The target is a DUF1330 domain-containing protein from a Chloroflexota bacterium.

Target sequence: MRASSDSSLISIPPCHHYRRTEPVCALEVELSAYLIVIDTEVSGPDVLSDFAERMTAATLEYGGKYLVRGGDIDVLGGDVSPQRVTVVEFGDADQARALLKSDVFAELSKVRNTAARGNTMIVEGV

Starting minibinder sequence: NRFRYRFRSFDEFLRQARASFEYDVRRILREPDSEGREERIRRIREYFEDPIRRYREYYEENQ

All structures and outcomes here are computed predictions, and none has been checked by experiment.

The first candidate carries I44H, in the binder's second helix, where the isoleucine rests against target E53. Following I44H, the complex shows impaired predicted binding relative to the starting design, which serves as the baseline. H44 still touches E53 and binder Y47 gains a hydrogen bond to target D50, but binder Y55 loses one to the backbone of target L60. An aliphatic side chain may fit this spot better than a polar ring.

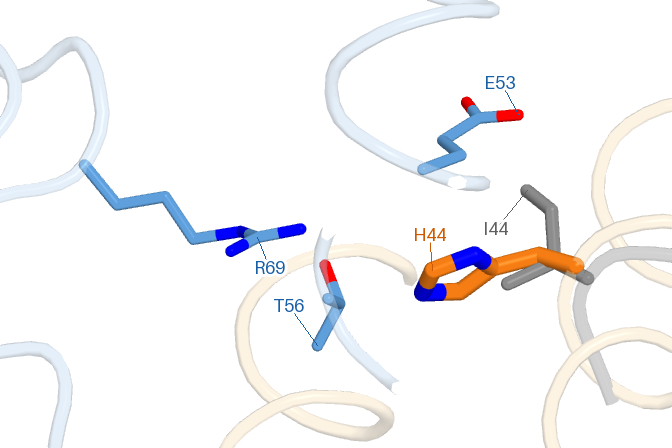
I44H, with the old side chain in gray, the new one in orange, and target E53, T56 and R69 in blue. Dashes in these pictures mark polar contacts in a single prediction; the text follows the consensus of the predictions, so the two can differ.

Next come Y23L and D24N in the first helix. Y23 lies against target R69 and hydrogen-bonds to its backbone, while D24 forms a salt bridge with it. After both substitutions, the binder likely binds more loosely than the baseline in the model. L23 makes no lasting contact, and N24 hydrogen-bonds to target T56 and R69. Losing the aromatic ring, the negative charge or both probably loosens the hold on this arginine.

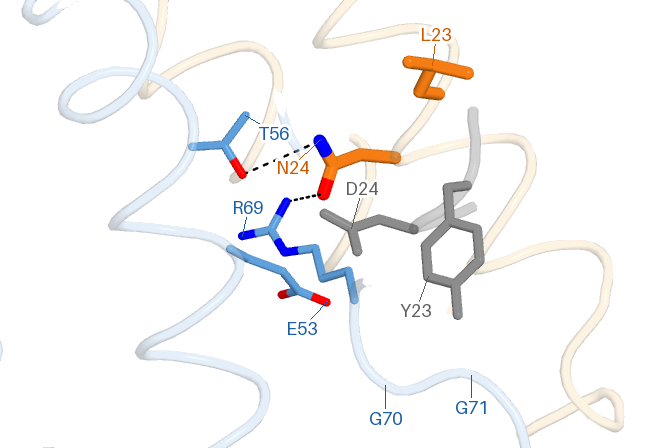
Y23L and D24N beside target E53, T56, R69, G70 and G71.

I44R returns to the isoleucine that touches target E53. Against the baseline, this variant is predicted to bind more weakly. R44 forms a salt bridge with E53, but binder R40 loses its own, and the new positive charge sits near target R69. The bridge seems merely to change hands, and with histidine also unfavorable, a nonpolar residue looks preferable here.

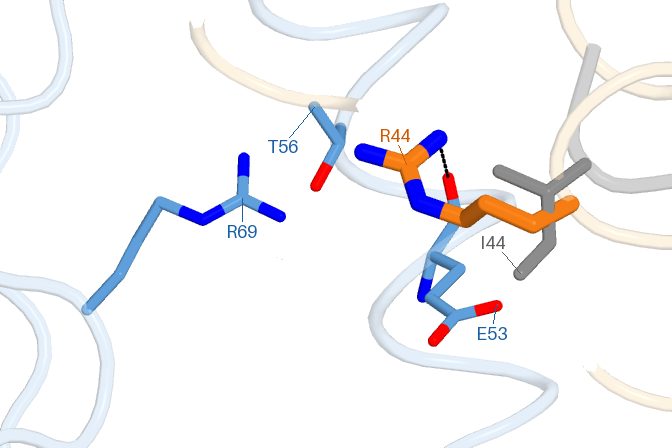
I44R beside target E53, T56 and R69.

R4Q and R6K alter the binder's N-terminal loop, where R4 touches target E61 and R6 touches target Q95. With this pair, the model suggests, the binder may well bind just as before. Q4 leans on target Y62 and K6 keeps the Q95 contact, so neither arginine appears essential in this baseline.

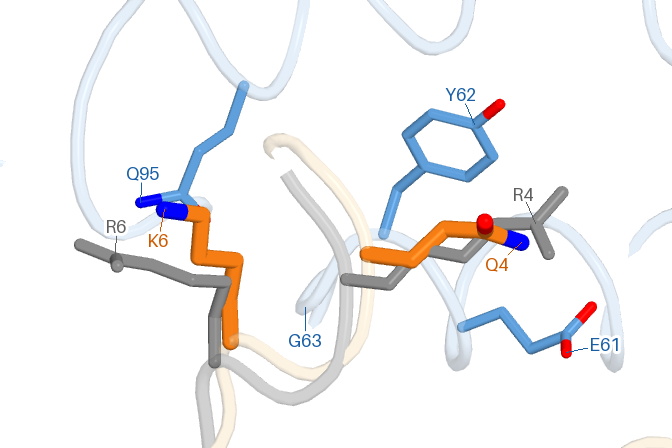
R4Q and R6K beside target E61, Y62, G63 and Q95.

The next candidate combines R4P with F13I, replacing the loop arginine at target E61 and a first-helix phenylalanine that lies on target L60. Compared with the baseline, these substitutions produce far looser predicted binding. The binder can no longer be placed reliably. Proline restricts the backbone and removes its NH, while isoleucine has less reach than phenylalanine, and either could be responsible.

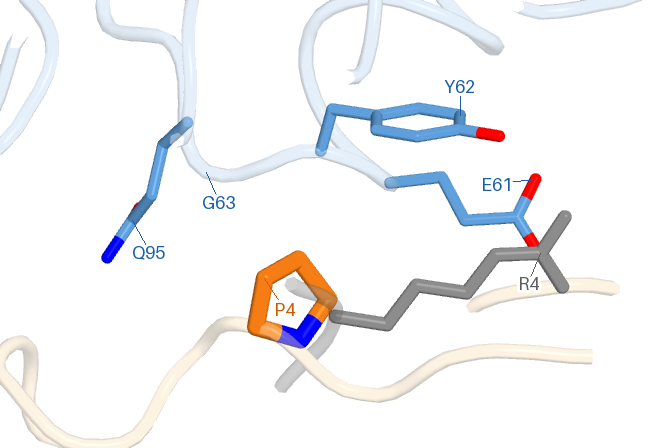
R4P beside target E61, Y62, G63 and Q95.

R6G removes the loop side chain that touches target Q95. For this variant, binding is expected to increase relative to the baseline. G6 makes a backbone-to-backbone hydrogen bond with target E61, and binder F13 now also reaches E61, although binder F3 leaves target Y62 and binder Y55 loses its bond to the target L60 backbone. Glycine's flexibility plausibly lets the loop settle closer. R6G is carried forward in the new baseline.

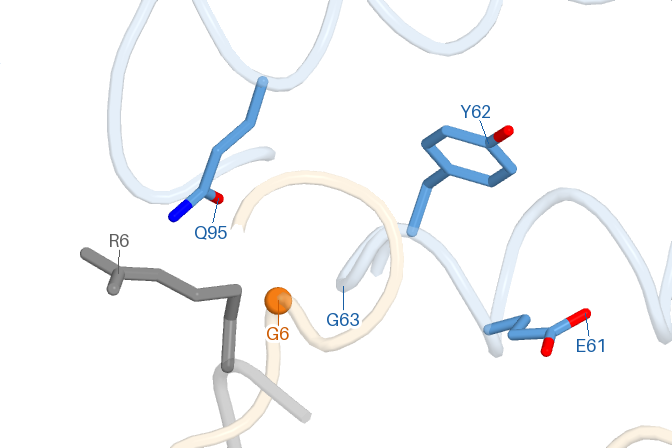
R6G beside target E61, Y62, G63 and Q95.

F7M and F48Y change loop residue F7, which covers target L60 and G63, and second-helix F48, which meets target A57 and L60. Following these substitutions, the complex shows impaired computed binding. M7 only grazes target Q95, Y48 sits on target T56 and A57, and binder G6 and Y55 lose their bonds to the target E61 backbone. Both positions let go of L60, which may leave that hydrophobic patch poorly covered.

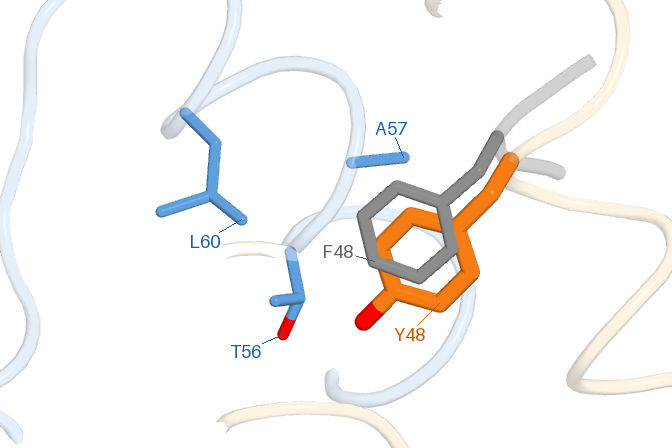
F48Y beside target T56, A57 and L60.

G6E and D24Y replace the glycine bonded to the target E61 backbone and the aspartate paired with target R69. After this change, the binder likely binds far more loosely, by prediction. No dependable binding arrangement emerges. An acid near E61 could be repelled, and a bulky tyrosine cannot form the salt bridge, but the effects cannot be separated.

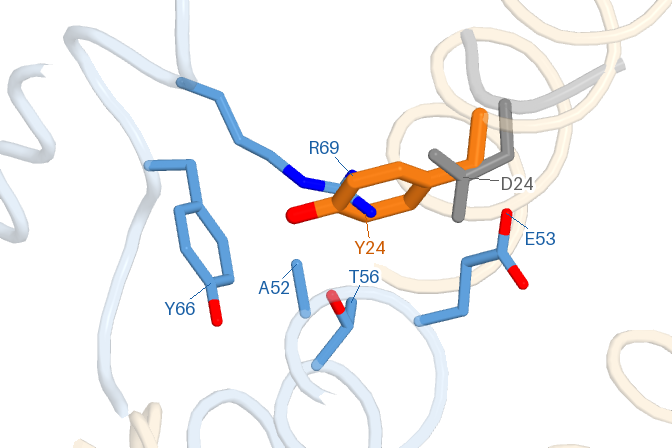
D24Y, with the variant overlaid on the earlier pose, beside target A52, E53, T56, Y66 and R69.

P51K replaces a second-helix proline that rests on target E61. Against the baseline, the variant binds far more weakly in the model. K51 does form a salt bridge with E61, but binder F3 loses its hold on target D94, Q95 and A98. The compact proline may shape the helix in a way that keeps the whole binder seated, which an added ion pair cannot replace.

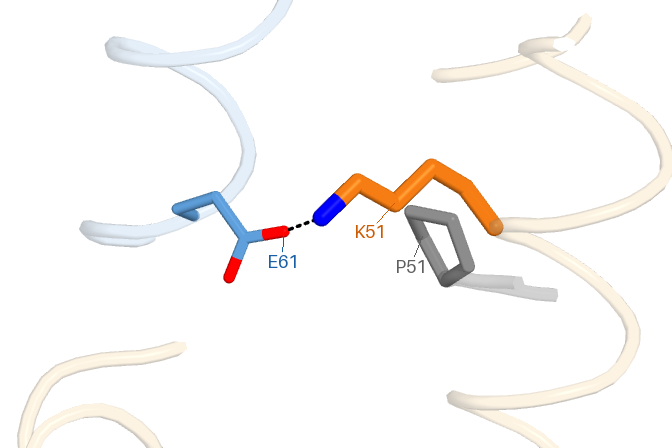
P51K beside target E61, with the old binder overlaid on the new pose.

F7L places a smaller hydrophobic residue where the loop covers target L60 and G63. With F7L, the binder may well bind as avidly as before, according to the prediction. L7 moves to target G91. Binder G6 loses its backbone bond, but binder R4 gains one with target Y62 and binder Y5 hydrogen-bonds to target E61. The loop seems able to compensate by rearranging, and the baseline keeps F7.

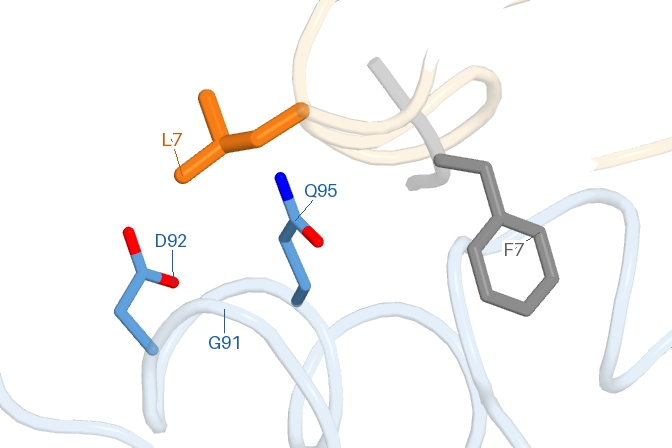
F7L beside target G91, D92 and Q95, with the old binder overlaid on the new pose.

F13M and I28Q both fall in the first helix, where F13 contacts target L60 and E61, and I28 only brushes target E53. Compared with the baseline, the pair produces looser predicted binding. M13 hardly reaches L60, Q28 remains marginal, and both the G6 backbone bond and binder R40's salt bridge disappear. Losing the ring is a plausible cause, though I28Q may contribute.

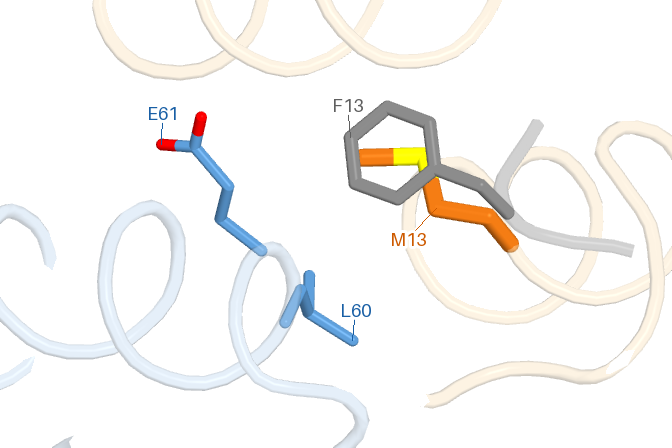
F13M beside target L60 and E61.

F13G, on its own, removes the ring that lies on target L60 and E61. Binding of this variant is expected to decrease sharply relative to the baseline. The model finds no convincing placement. This points to F13 itself as important, probably for hydrophobic burial, although glycine may also destabilize the helix.

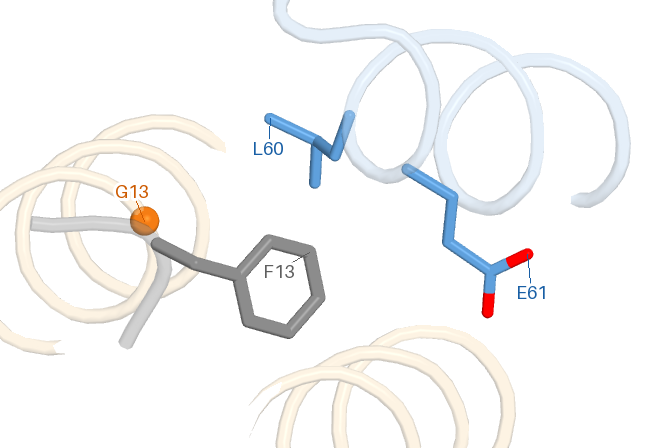
F13G beside target L60 and E61.

G6Q and F13R change the glycine at the target E61 backbone and the ring on target L60 and E61. Following these substitutions, the complex shows severely impaired predicted binding. The binder's position again becomes uncertain. Arginine might seem a match for E61, but it is a poor partner for leucine, and glutamine may also hinder the loop's approach.

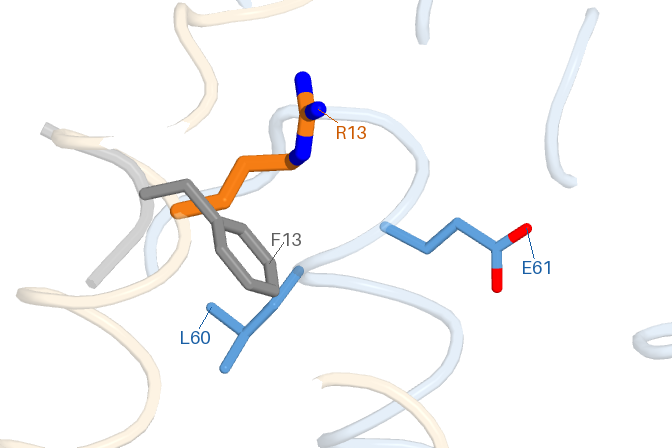
F13R beside target L60 and E61.

F3L and I28L replace the loop ring lying across target D94, Q95 and A98 and the helix residue that skims target E53. After both, the binder likely binds as before in the model. Neither leucine holds a steady contact, and the G6 backbone bond is lost while binder F7 gains target G64. F3's contacts thus appear dispensable, so their loss alone probably does not explain P51K. The baseline is unchanged.

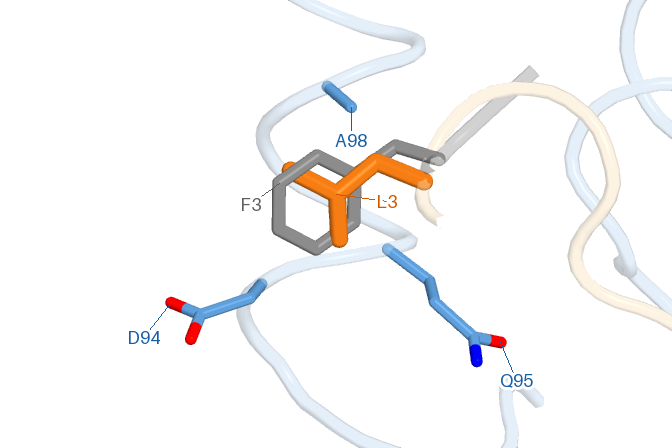
F3L beside target D94, Q95 and A98.

G6F and D24A alter the glycine bonded to target E61 and the aspartate bridging to target R69. Against the baseline, the variant is predicted to bind far more weakly. The binder shifts: F6 lies against target G63, K65, E89, F90 and G91, A24 touches target E53, and binder F3 leaves its site. The new contacts apparently cannot make up for the lost backbone bond, the lost salt bridge or the displacement.

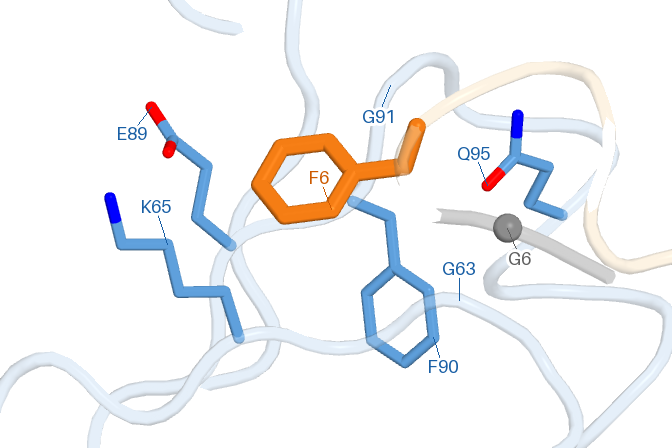
G6F beside target G63, K65, E89, F90, G91 and Q95, with the old binder overlaid on the new pose.

S20Q and R27E lie in the first helix. S20 scarcely reaches target T56, L60 and R69, while R27 forms a salt bridge with target E53. With these substitutions, the binder may well bind more avidly, the model indicates. Q20 fits against target T56, L60 and Y66 and hydrogen-bonds to R69. E27 has no stable contact, binder F48 leaves L60, and binder D24 sits near the like-charged E53. The longer glutamine plausibly fills a gap, though neither substitution is tested alone. Both enter the baseline.

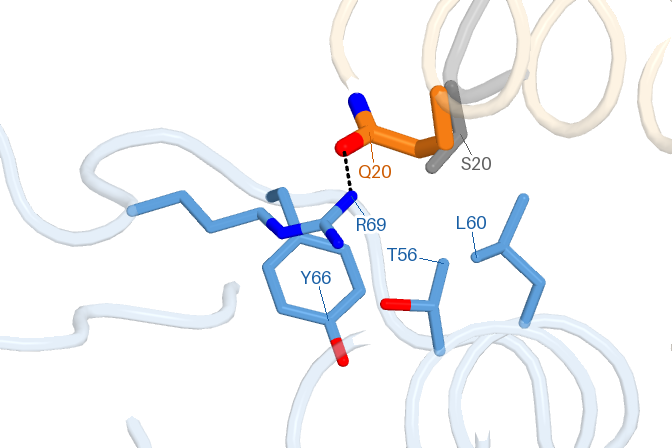
S20Q beside target T56, L60, Y66 and R69.

A17I enlarges a first-helix alanine that just touches target L60. Compared with the baseline, it produces looser predicted binding. I17 makes fuller contact with L60, but binder R4 loses a salt bridge with target E61. The contacts explain this only partly, and the branched side chain may crowd an already occupied patch.

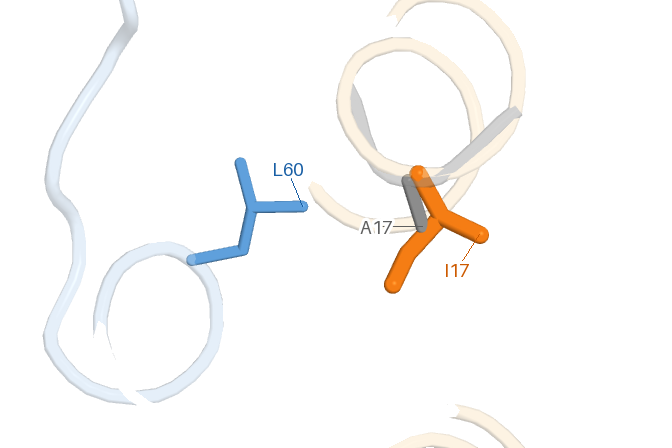
A17I beside target L60.

The best design overall carries R6G, S20Q and R27E, and is predicted to bind far better than the start, with a confidently modelled interface.

Final sequence: NRFRYGFRSFDEFLRQARAQFEYDVREILREPDSEGREERIRRIREYFEDPIRRYREYYEENQ

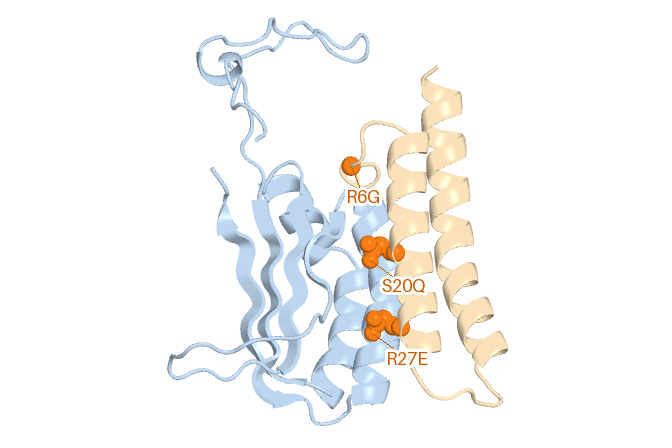
The final complex, with the target in pale blue, the binder in pale orange and the side chains that differ from the start as orange spheres.

The predictions favor a binder that covers target L60 with hydrophobic side chains, above all phenylalanine at position 13, supported by F7, with F48 on neighboring T56 and A57. Around target R69, they favor a long, neutral hydrogen-bonding residue such as Q20 alongside aromatic Y23 and acidic D24, although these positions are only tested in pairs of substitutions. Target E61 is best met by a flexible glycine at binder position 6 and a compact proline at 51, with binder R4 and R54 supplying positive charge and Y55 bonding to its backbone. At target E53, the favored arrangement is nonpolar I44 beside the salt bridge from binder R40.

Leucine appears tolerated at binder positions 3, 7 and 28. The predictions discourage replacing F13, enlarging A17 to isoleucine, or putting basic residues at 44 or 51 simply because an acid is nearby. On this target, a new salt bridge or hydrophobic contact is not expected to help if it unsettles the rest of the interface.